User: Which surface of the target, a putative secreted protein from Pseudomonadota, does this nanobody cover?

Target: MTPVQVSPSFFISSQIAPEDVTALAEQGFVALINNRPDGEAPDQPDSMDIEAAARAAGLAYLHAPMCGAEISLADVERIHDLTEQATGKVLGFCRSGARSMLGWALARSEDLPADELIALARGAGHDLSQWRSVFDARYAAHG

Starting nanobody: EVQLVESGGGVVQPGGSLRLSCVASRIINSGSGMAWYRQTPGNQRDWLATIISPDRILYADSVKGRFTVSRDNAKNTVYLQMNSLRPEDTALYYCRDSQGGYWGQGTLVTVSS

Here is the predicted structure of the unmutated complex.
């Protein structure tokens, strides 16, 4: 798989395997965010196996599973904090990257305007325009 | 922490051009992660442009074709070239680091006939 750049530091991809993690570290990734619940497909690597590979390679790891668009506010805050604190590239992944795109946009909506988020997502191949009102509300509440 | 200072604002007639500067207090690698915004009183800040990577810049539809972002890495400076200015471009203009730094004072552009 090939990471797709969303912003200067945030990238998305489809499902990765534990053996991909060393190459990601060599590309300058410092954190992984897994937005895929365990058990969605029979050949899906368990989150804990990817976490073990990440820790062995010196990468931070967050499992923030999303069922469709459902994500806890606590996980949105964890995504925000991890991406804010990162000193390099951060990769979000799920089955296709779509949930990771949305999770990141929700996290960043507290400090980036909705038009910018929608443009960034579109540049990475995702249409988040229907989320504009949620992004606007989070921006107004935090900004 | 990167400190950013906007300058180059002024008064210009409709149809005119103006170049704004955003000077960083620390070396910024290729200007990536810099964005331009503007604001009129009583309104939210409008996004104008974001530098994604050295070779990729996104523009808002409202300014595409009229505004251009460029860089001088030796001076730690990002520029906003504004052409074909209109009265509705009158605003306070800001640059900002993608890491979410503080909003500065901005630089005022007035387009007046």
């Amino acid at each position: 798989m090939t990471p797709v750049q969303v912003s200067p530091s945030f990238f998305i991809s489809s499902q990765i395997a534990p053996e991909d993690v060393t190459a990601l570290a060599e590309q300058g990734f410092v954190a992984l965010i897994n937005n895929r619940p365990d058990g969605e497909a029979p050949d899906q690597p368990d989150s804990m196996d990817i976490e073990a590979a990440a820790r062995a390679a010196g990468l931070a790891y967050l499992h923030a599973p999303m069922c469709g668009a459902e994500i806890s506010l606590a996980d949105v805050e964890r995504i925000h904090d991890l991406t804010e604190q990162a000193t390099g590239k951060v990769l979000g992944f799920c089955r296709s990257g779509a949930r990771s795109m949305l999770g990141w946009a929700l996290a960043r909506s507290e400090d980036l305007p909705a038009d910018e988020l929608i443009a960034l997502a579109r540049g990475a191949g995702h249409d988040l325009s229907q989320w504009r009102s949620v992004f606007d509300a989070r921006y107004a509440a935090h900004g | 922490e990167v400190q950013l200072v906007e300058s180059g604002g002024g008064v210009v007639q409709p149809g005119g051009s103006l170049r704004l500067s955003c000077v960083a207090s620390r070396i910024i690698n290729s200007g990536s992660g810099m964005a331009w915004y503007r604001q009129t009183p009583g309104n939210q800040r409008d996004w104008l442009a974001t530098i994604i990577s050295p070779d990729r810049i996104l523009y808002a539809d409202s300014v595409k074709g009229r505004f251009t972002v460029s860089r001088d890495n030796a001076k730690n400076t990002v520029y906003l070239q504004m052409n074909s200015l209109r009265p509705e471009d009158t605003a306070l203009y800001y640059c900002r680091d993608s890491q979410g730094g503080y909003w500065g004072q901005g630089t005022l552009v007035t387009v007046s006939s």

Expert: It covers a mostly helical stretch from target R108 to A124, plus a loop running from V4 to S9. Binder Y37 and T50 hydrogen-bond to target E116, while binder W47, I52 and L58 rest against the surrounding surface. All structures and outcomes here are computed, and none has been measured. Numbering is sequential along each chain and follows no antibody scheme.

User: Binder I52, in CDR2, lies against target Q5, S7 and L120. What does I52T do?

Expert: It ranks far worse than the starting design, which remains the incumbent, meaning the best so far. The nanobody cannot be placed reliably, so its new contacts are unknown. Threonine probably puts a hydroxyl where a nonpolar group fits better, near target L120.

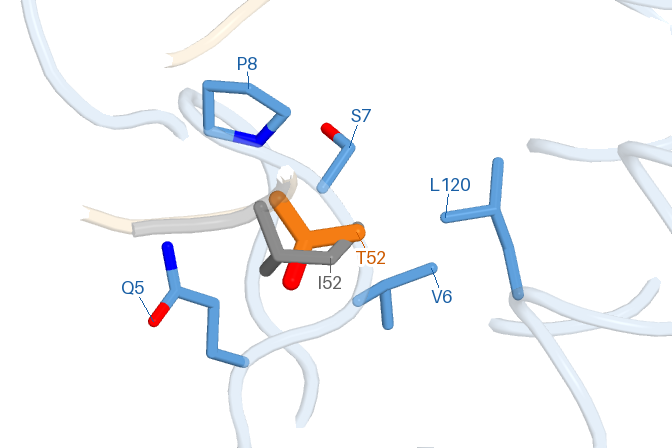
Binder change I52T, with the old side chain gray, the new one orange, and target residues including Q5, S7 and L120 blue. The close-ups each come from a single predicted structure, whose polar contacts are dashed; the description keeps to bonds found in a majority of the models.

User: Also in CDR2, T50 hydrogen-bonds to target E116, and R56 to the backbone of target G123. How does T50V/R56S fare?

Expert: The pair is predicted to be strongly deleterious, and no dependable complex emerges. Valine lacks threonine's hydroxyl and serine lacks arginine's reach, so either lost bond could be responsible.

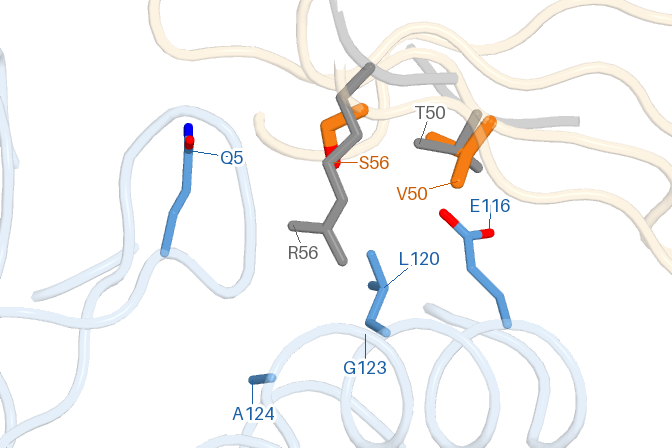
Binder changes T50V/R56S, with target Q5, E116 and G123.

User: What about I52N/L58W? Binder I52 meets target Q5, S7 and L120, and L58, in CDR2, covers target A119 and L120.

Expert: This design ranks far worse, with no trustworthy binding mode. Asparagine may repeat the polarity problem suggested by threonine, and tryptophan may be too bulky against the helix, but their effects cannot be separated.

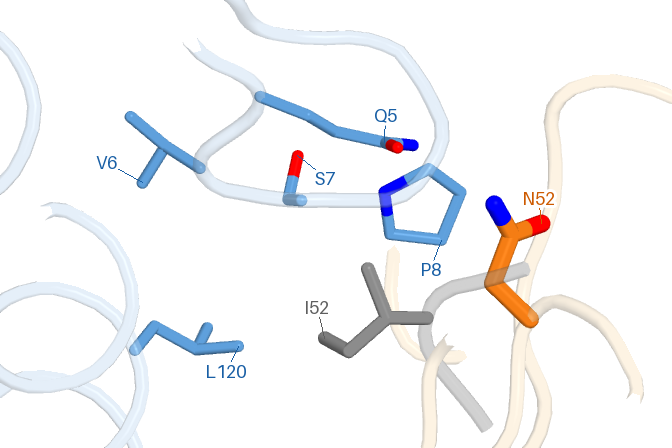
Binder change I52N, with target Q5, S7 and L120.

User: In CDR2, S53 grazes target Q5, while R96 in CDR3 hydrogen-bonds to the backbone of target D111. And S53Y/R96G?

Expert: It is computed to be highly unfavorable, and its placement is uncertain. Glycine cannot supply arginine's side-chain bond or its positive charge beside an acidic patch, though the large tyrosine could also interfere.

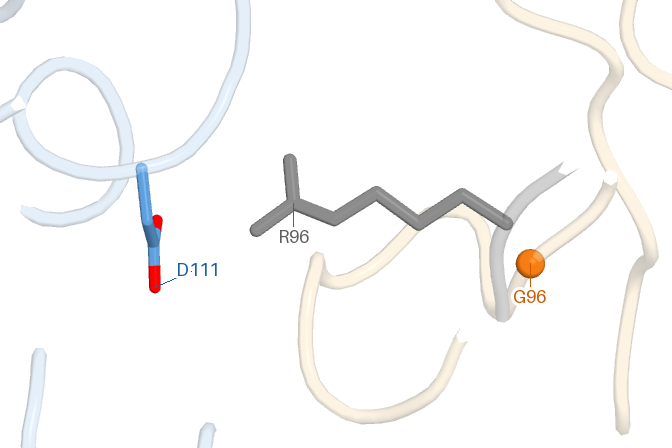
Binder change R96G, with target D111.

User: In CDR1, G33 lightly brushes target P8, and A35 does the same to target E116. What happens with G33H/A35D?

Expert: The design ranks far worse and has no clear docking arrangement. Aspartate would put a negative charge near target E116, so repulsion is plausible. The rigid histidine ring might also fit poorly.

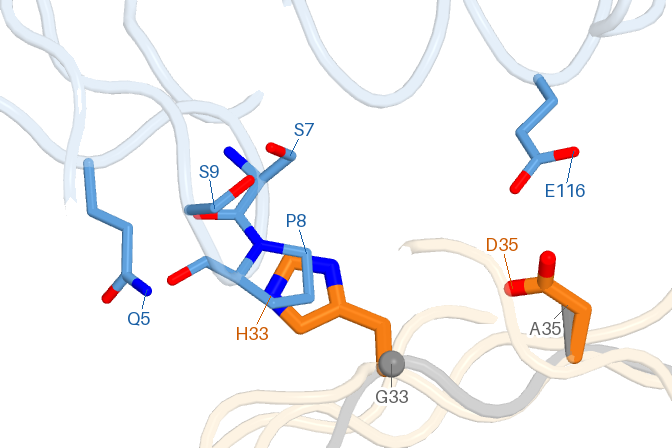
Binder changes G33H/A35D laid onto the earlier design's pose, with target S7, P8 and E116.

User: How about L58F/G100S? Binder L58 sits on target A119 and L120, and G100, in CDR3, just reaches target D111.

Expert: The prediction is strongly deleterious, so the start is still the incumbent. With no reliable complex to inspect, one guess is that a flat aromatic ring fits this helix less well than leucine. Serine could also alter the shape of CDR3.

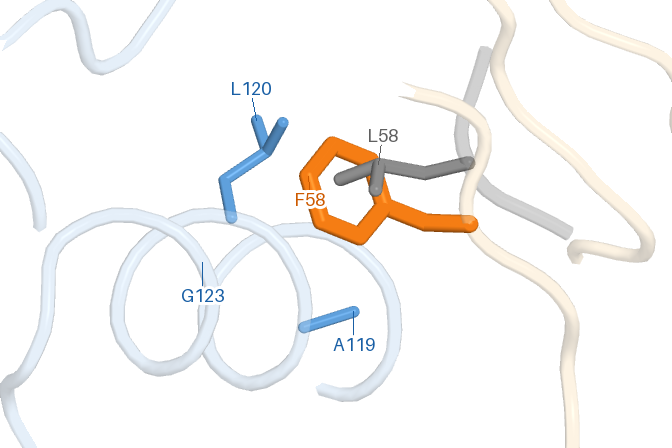
Binder change L58F, with target A119, L120 and G123.

User: In CDR1, G31 has no consistent target contact, and G33 only skims target P8. What does G31N/G33M give?

Expert: It ranks better and becomes the incumbent. Binder M33 nestles against target P8 and L120, while N31 grazes P8. Binder Y37 loses its packing against target E116, as does binder I52 against Q5. Flexible, nonpolar methionine probably fills space that glycine leaves empty, although neither change is tested alone.

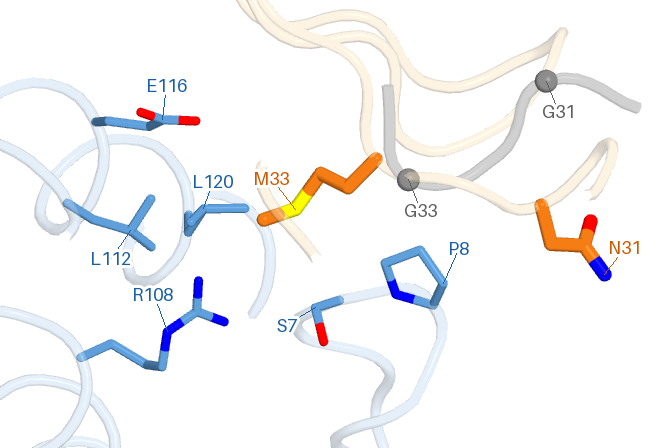
Binder changes G31N/G33M, with target S7, P8 and L120.

User: In this incumbent, binder S53 makes no lasting contact. What about S53N?

Expert: It is predicted to be about neutral and is not kept. Asparagine gains a hydrogen bond to target Q5, but such a bond may do little more than replace one with water.

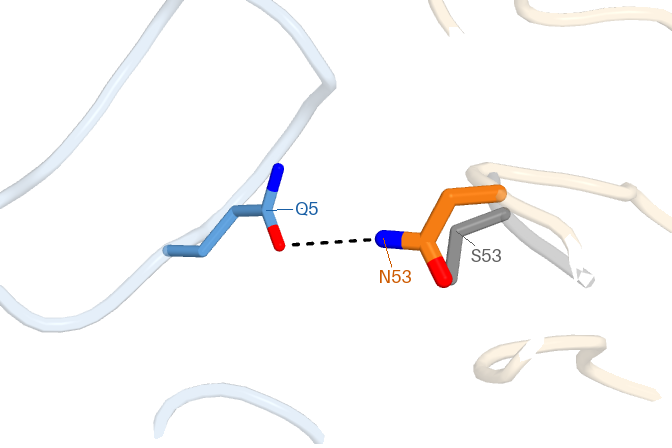
Binder change S53N, with target Q5.

User: Binder N29, in CDR1, has no steady partner, and I52 now touches target S7, P8 and L120. How does N29L/I52V rank?

Expert: Far better, and both changes carry forward. Binder V52 lies against target Q5 and S7, while L29 still has no regular contact. Elsewhere, binder M33 gains contact with target S7, and binder S98 a hydrogen bond to target E116. Valine resembles threonine in shape but is nonpolar, so it may let the interface settle without burying a hydroxyl. An indirect contribution from L29 remains possible.

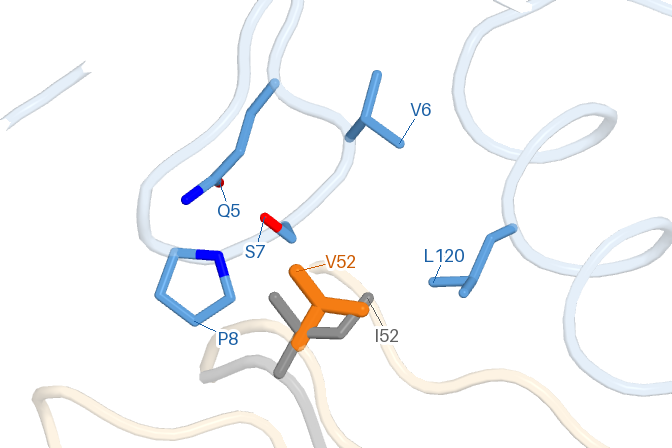
Binder change I52V, with target Q5, S7, P8 and L120.

User: Binder R56 now hydrogen-bonds to the backbones of target Q5 and G123 and leans on G123. Binder R96 still bonds to the backbone of target D111. What does R56P/R96G do?

Expert: It is computed to be highly unfavorable. Neither replacement holds a target contact, and a new bond from the backbone of binder S53 to target Q5 does not compensate. The arginines' long reach and hydrogen-bond donors probably matter, though their individual shares are unknown.

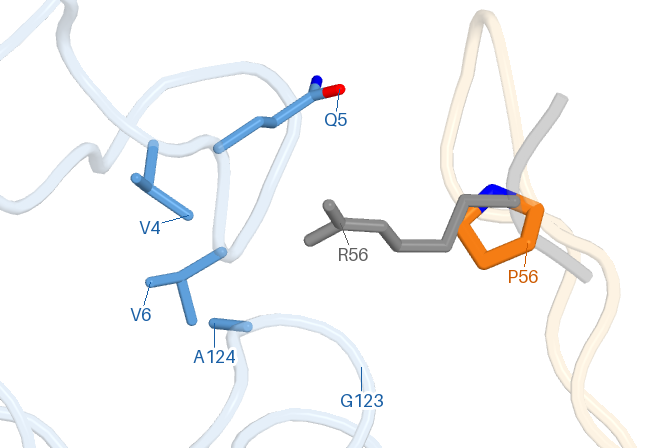
Binder change R56P, with target Q5, G123 and A124.

User: And L58S/S98R? Binder L58 covers target A119 and L120. In CDR3, S98 hydrogen-bonds to target E116 and, through its own backbone, to target R108.

Expert: This ranks far worse than the incumbent and yields no credible pose. Serine at 58 would give up hydrophobic contact. Arginine at 98 might seem suited to a glutamate, but could be too long for a site that serine already spans.

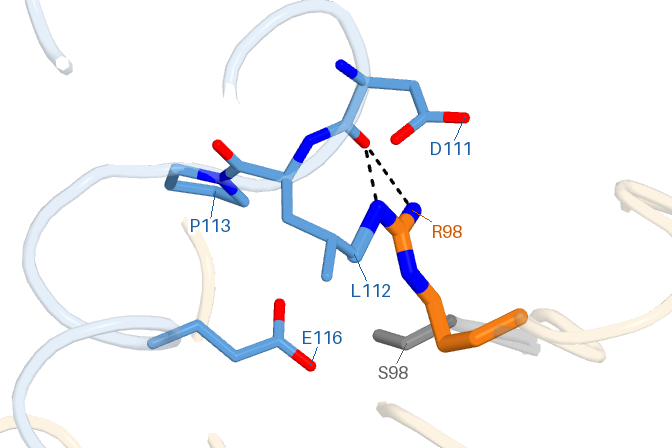
Binder change S98R, with target D111, P113 and E116.

User: Binder M33 contacts target S7, P8 and L120, and V52 contacts target Q5 and S7. What about M33S/V52L?

Expert: The pair is predicted to be strongly deleterious, leaving the binding geometry unresolved. Serine probably reopens the space methionine fills, and leucine, which branches differently from valine and isoleucine, may fit the loop poorly.

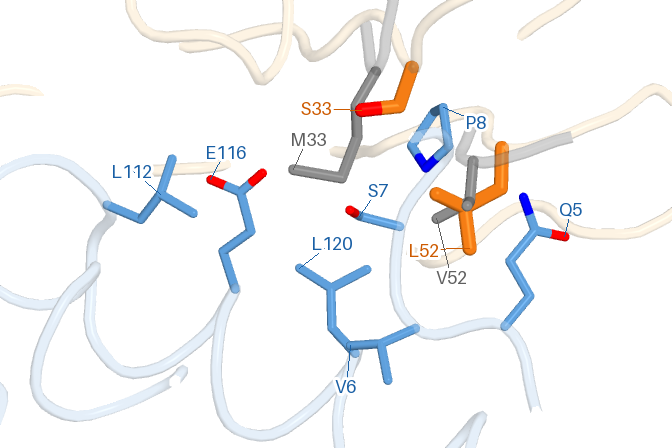
Binder changes M33S/V52L, with target Q5, S7, P8 and L120.

User: Binder T50 bonds to target E116, and R56 to the backbones of target Q5 and G123. How does T50R/R56F compare?

Expert: It ranks far worse, without a convincing placement. Phenylalanine cannot donate those side-chain hydrogen bonds, and arginine may crowd position 50 despite a charge that complements target E116.

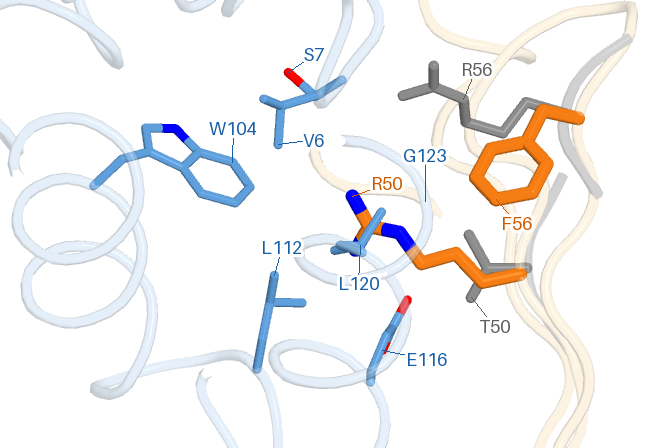
Binder changes T50R/R56F laid onto the earlier design's pose, with target E116, L120 and G123.

User: Binder G100 has no persistent target contact in the incumbent. What does G100N do?

Expert: It is computed to be favorable, and this design becomes the incumbent. Asparagine makes no stable target contact either, so the contacts do not explain the gain.

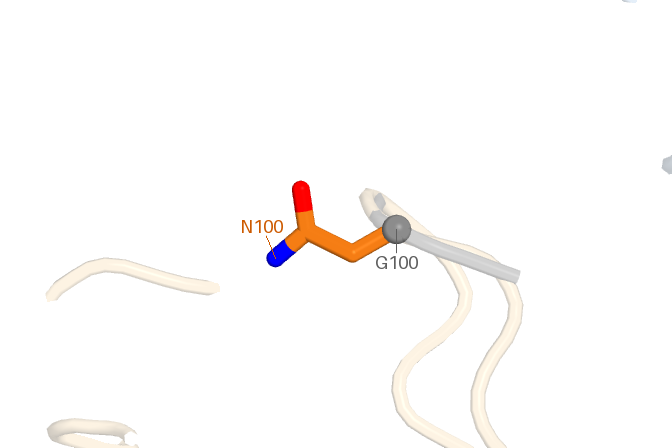
Binder change G100N, with no target residue close enough to be drawn.

User: Binder A35 makes marginal contact with target E116. What about A35G?

Expert: It ranks worse, so alanine stays. Glycine loses that contact, although binder R96 gains a salt bridge with target D111. The methyl group may fill a small space or steady the binder's backbone.

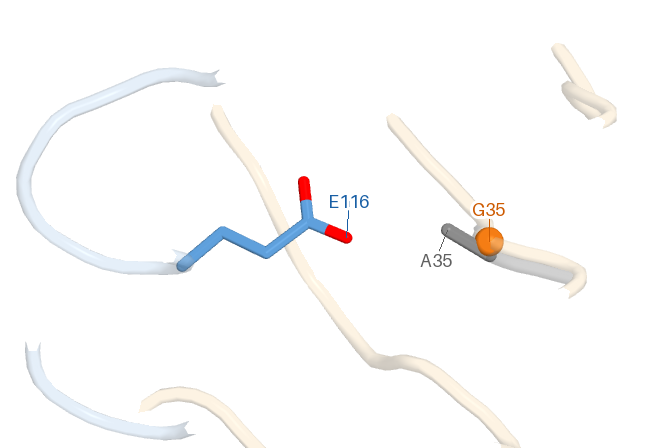
Binder change A35G, with target E116.

User: Which design is best overall?

Expert: The one carrying N29L/G31N/G33M/I52V/G100N. It ranks far better than the start, and its interface is predicted with confidence.

Final nanobody: EVQLVESGGGVVQPGGSLRLSCVASRIILSNSMMAWYRQTPGNQRDWLATIVSPDRILYADSVKGRFTVSRDNAKNTVYLQMNSLRPEDTALYYCRDSQNGYWGQGTLVTVSS

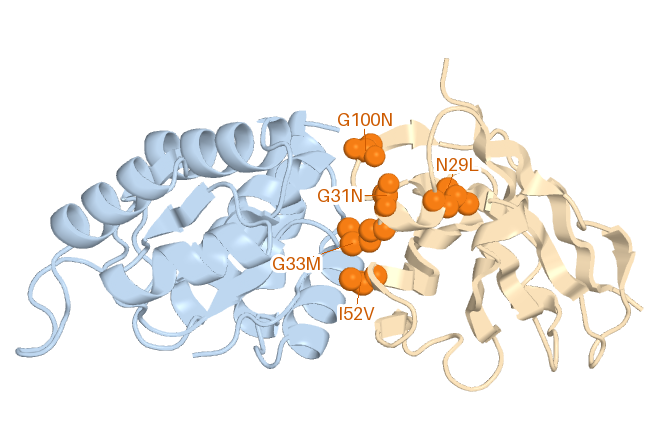
The whole final complex, with the target pale blue, the binder pale orange, and side chains that differ from the start as orange spheres.

User: What does this target want from a binder?

Expert: The predictions favor nonpolar side chains of well-matched size across the target's loop and helix: methionine at binder 33 against S7, P8 and L120, valine at 52 against Q5 and S7, and leucine at 58 against A119 and L120. The binder's framework aromatics, Y37 and W47, cover target P113, D115, E116 and A119, and binder Q99 meets target P8, though these three are never varied.

The favored designs also keep their hydrogen bonds. Binder Y37, T50 and S98 offer hydroxyls around target E116, while binder R56 and R96 reach the target backbone at Q5, G123 and D111. Alanine at binder 35 and asparagine at 100 are each preferred to glycine.

The predictions argue against a polar residue at binder 52. More tentatively, since the evidence comes from paired changes, they disfavor an acid at 35, arginine at 50 or 98, an aromatic or serine at 58, and removing the arginines at 56 and 96.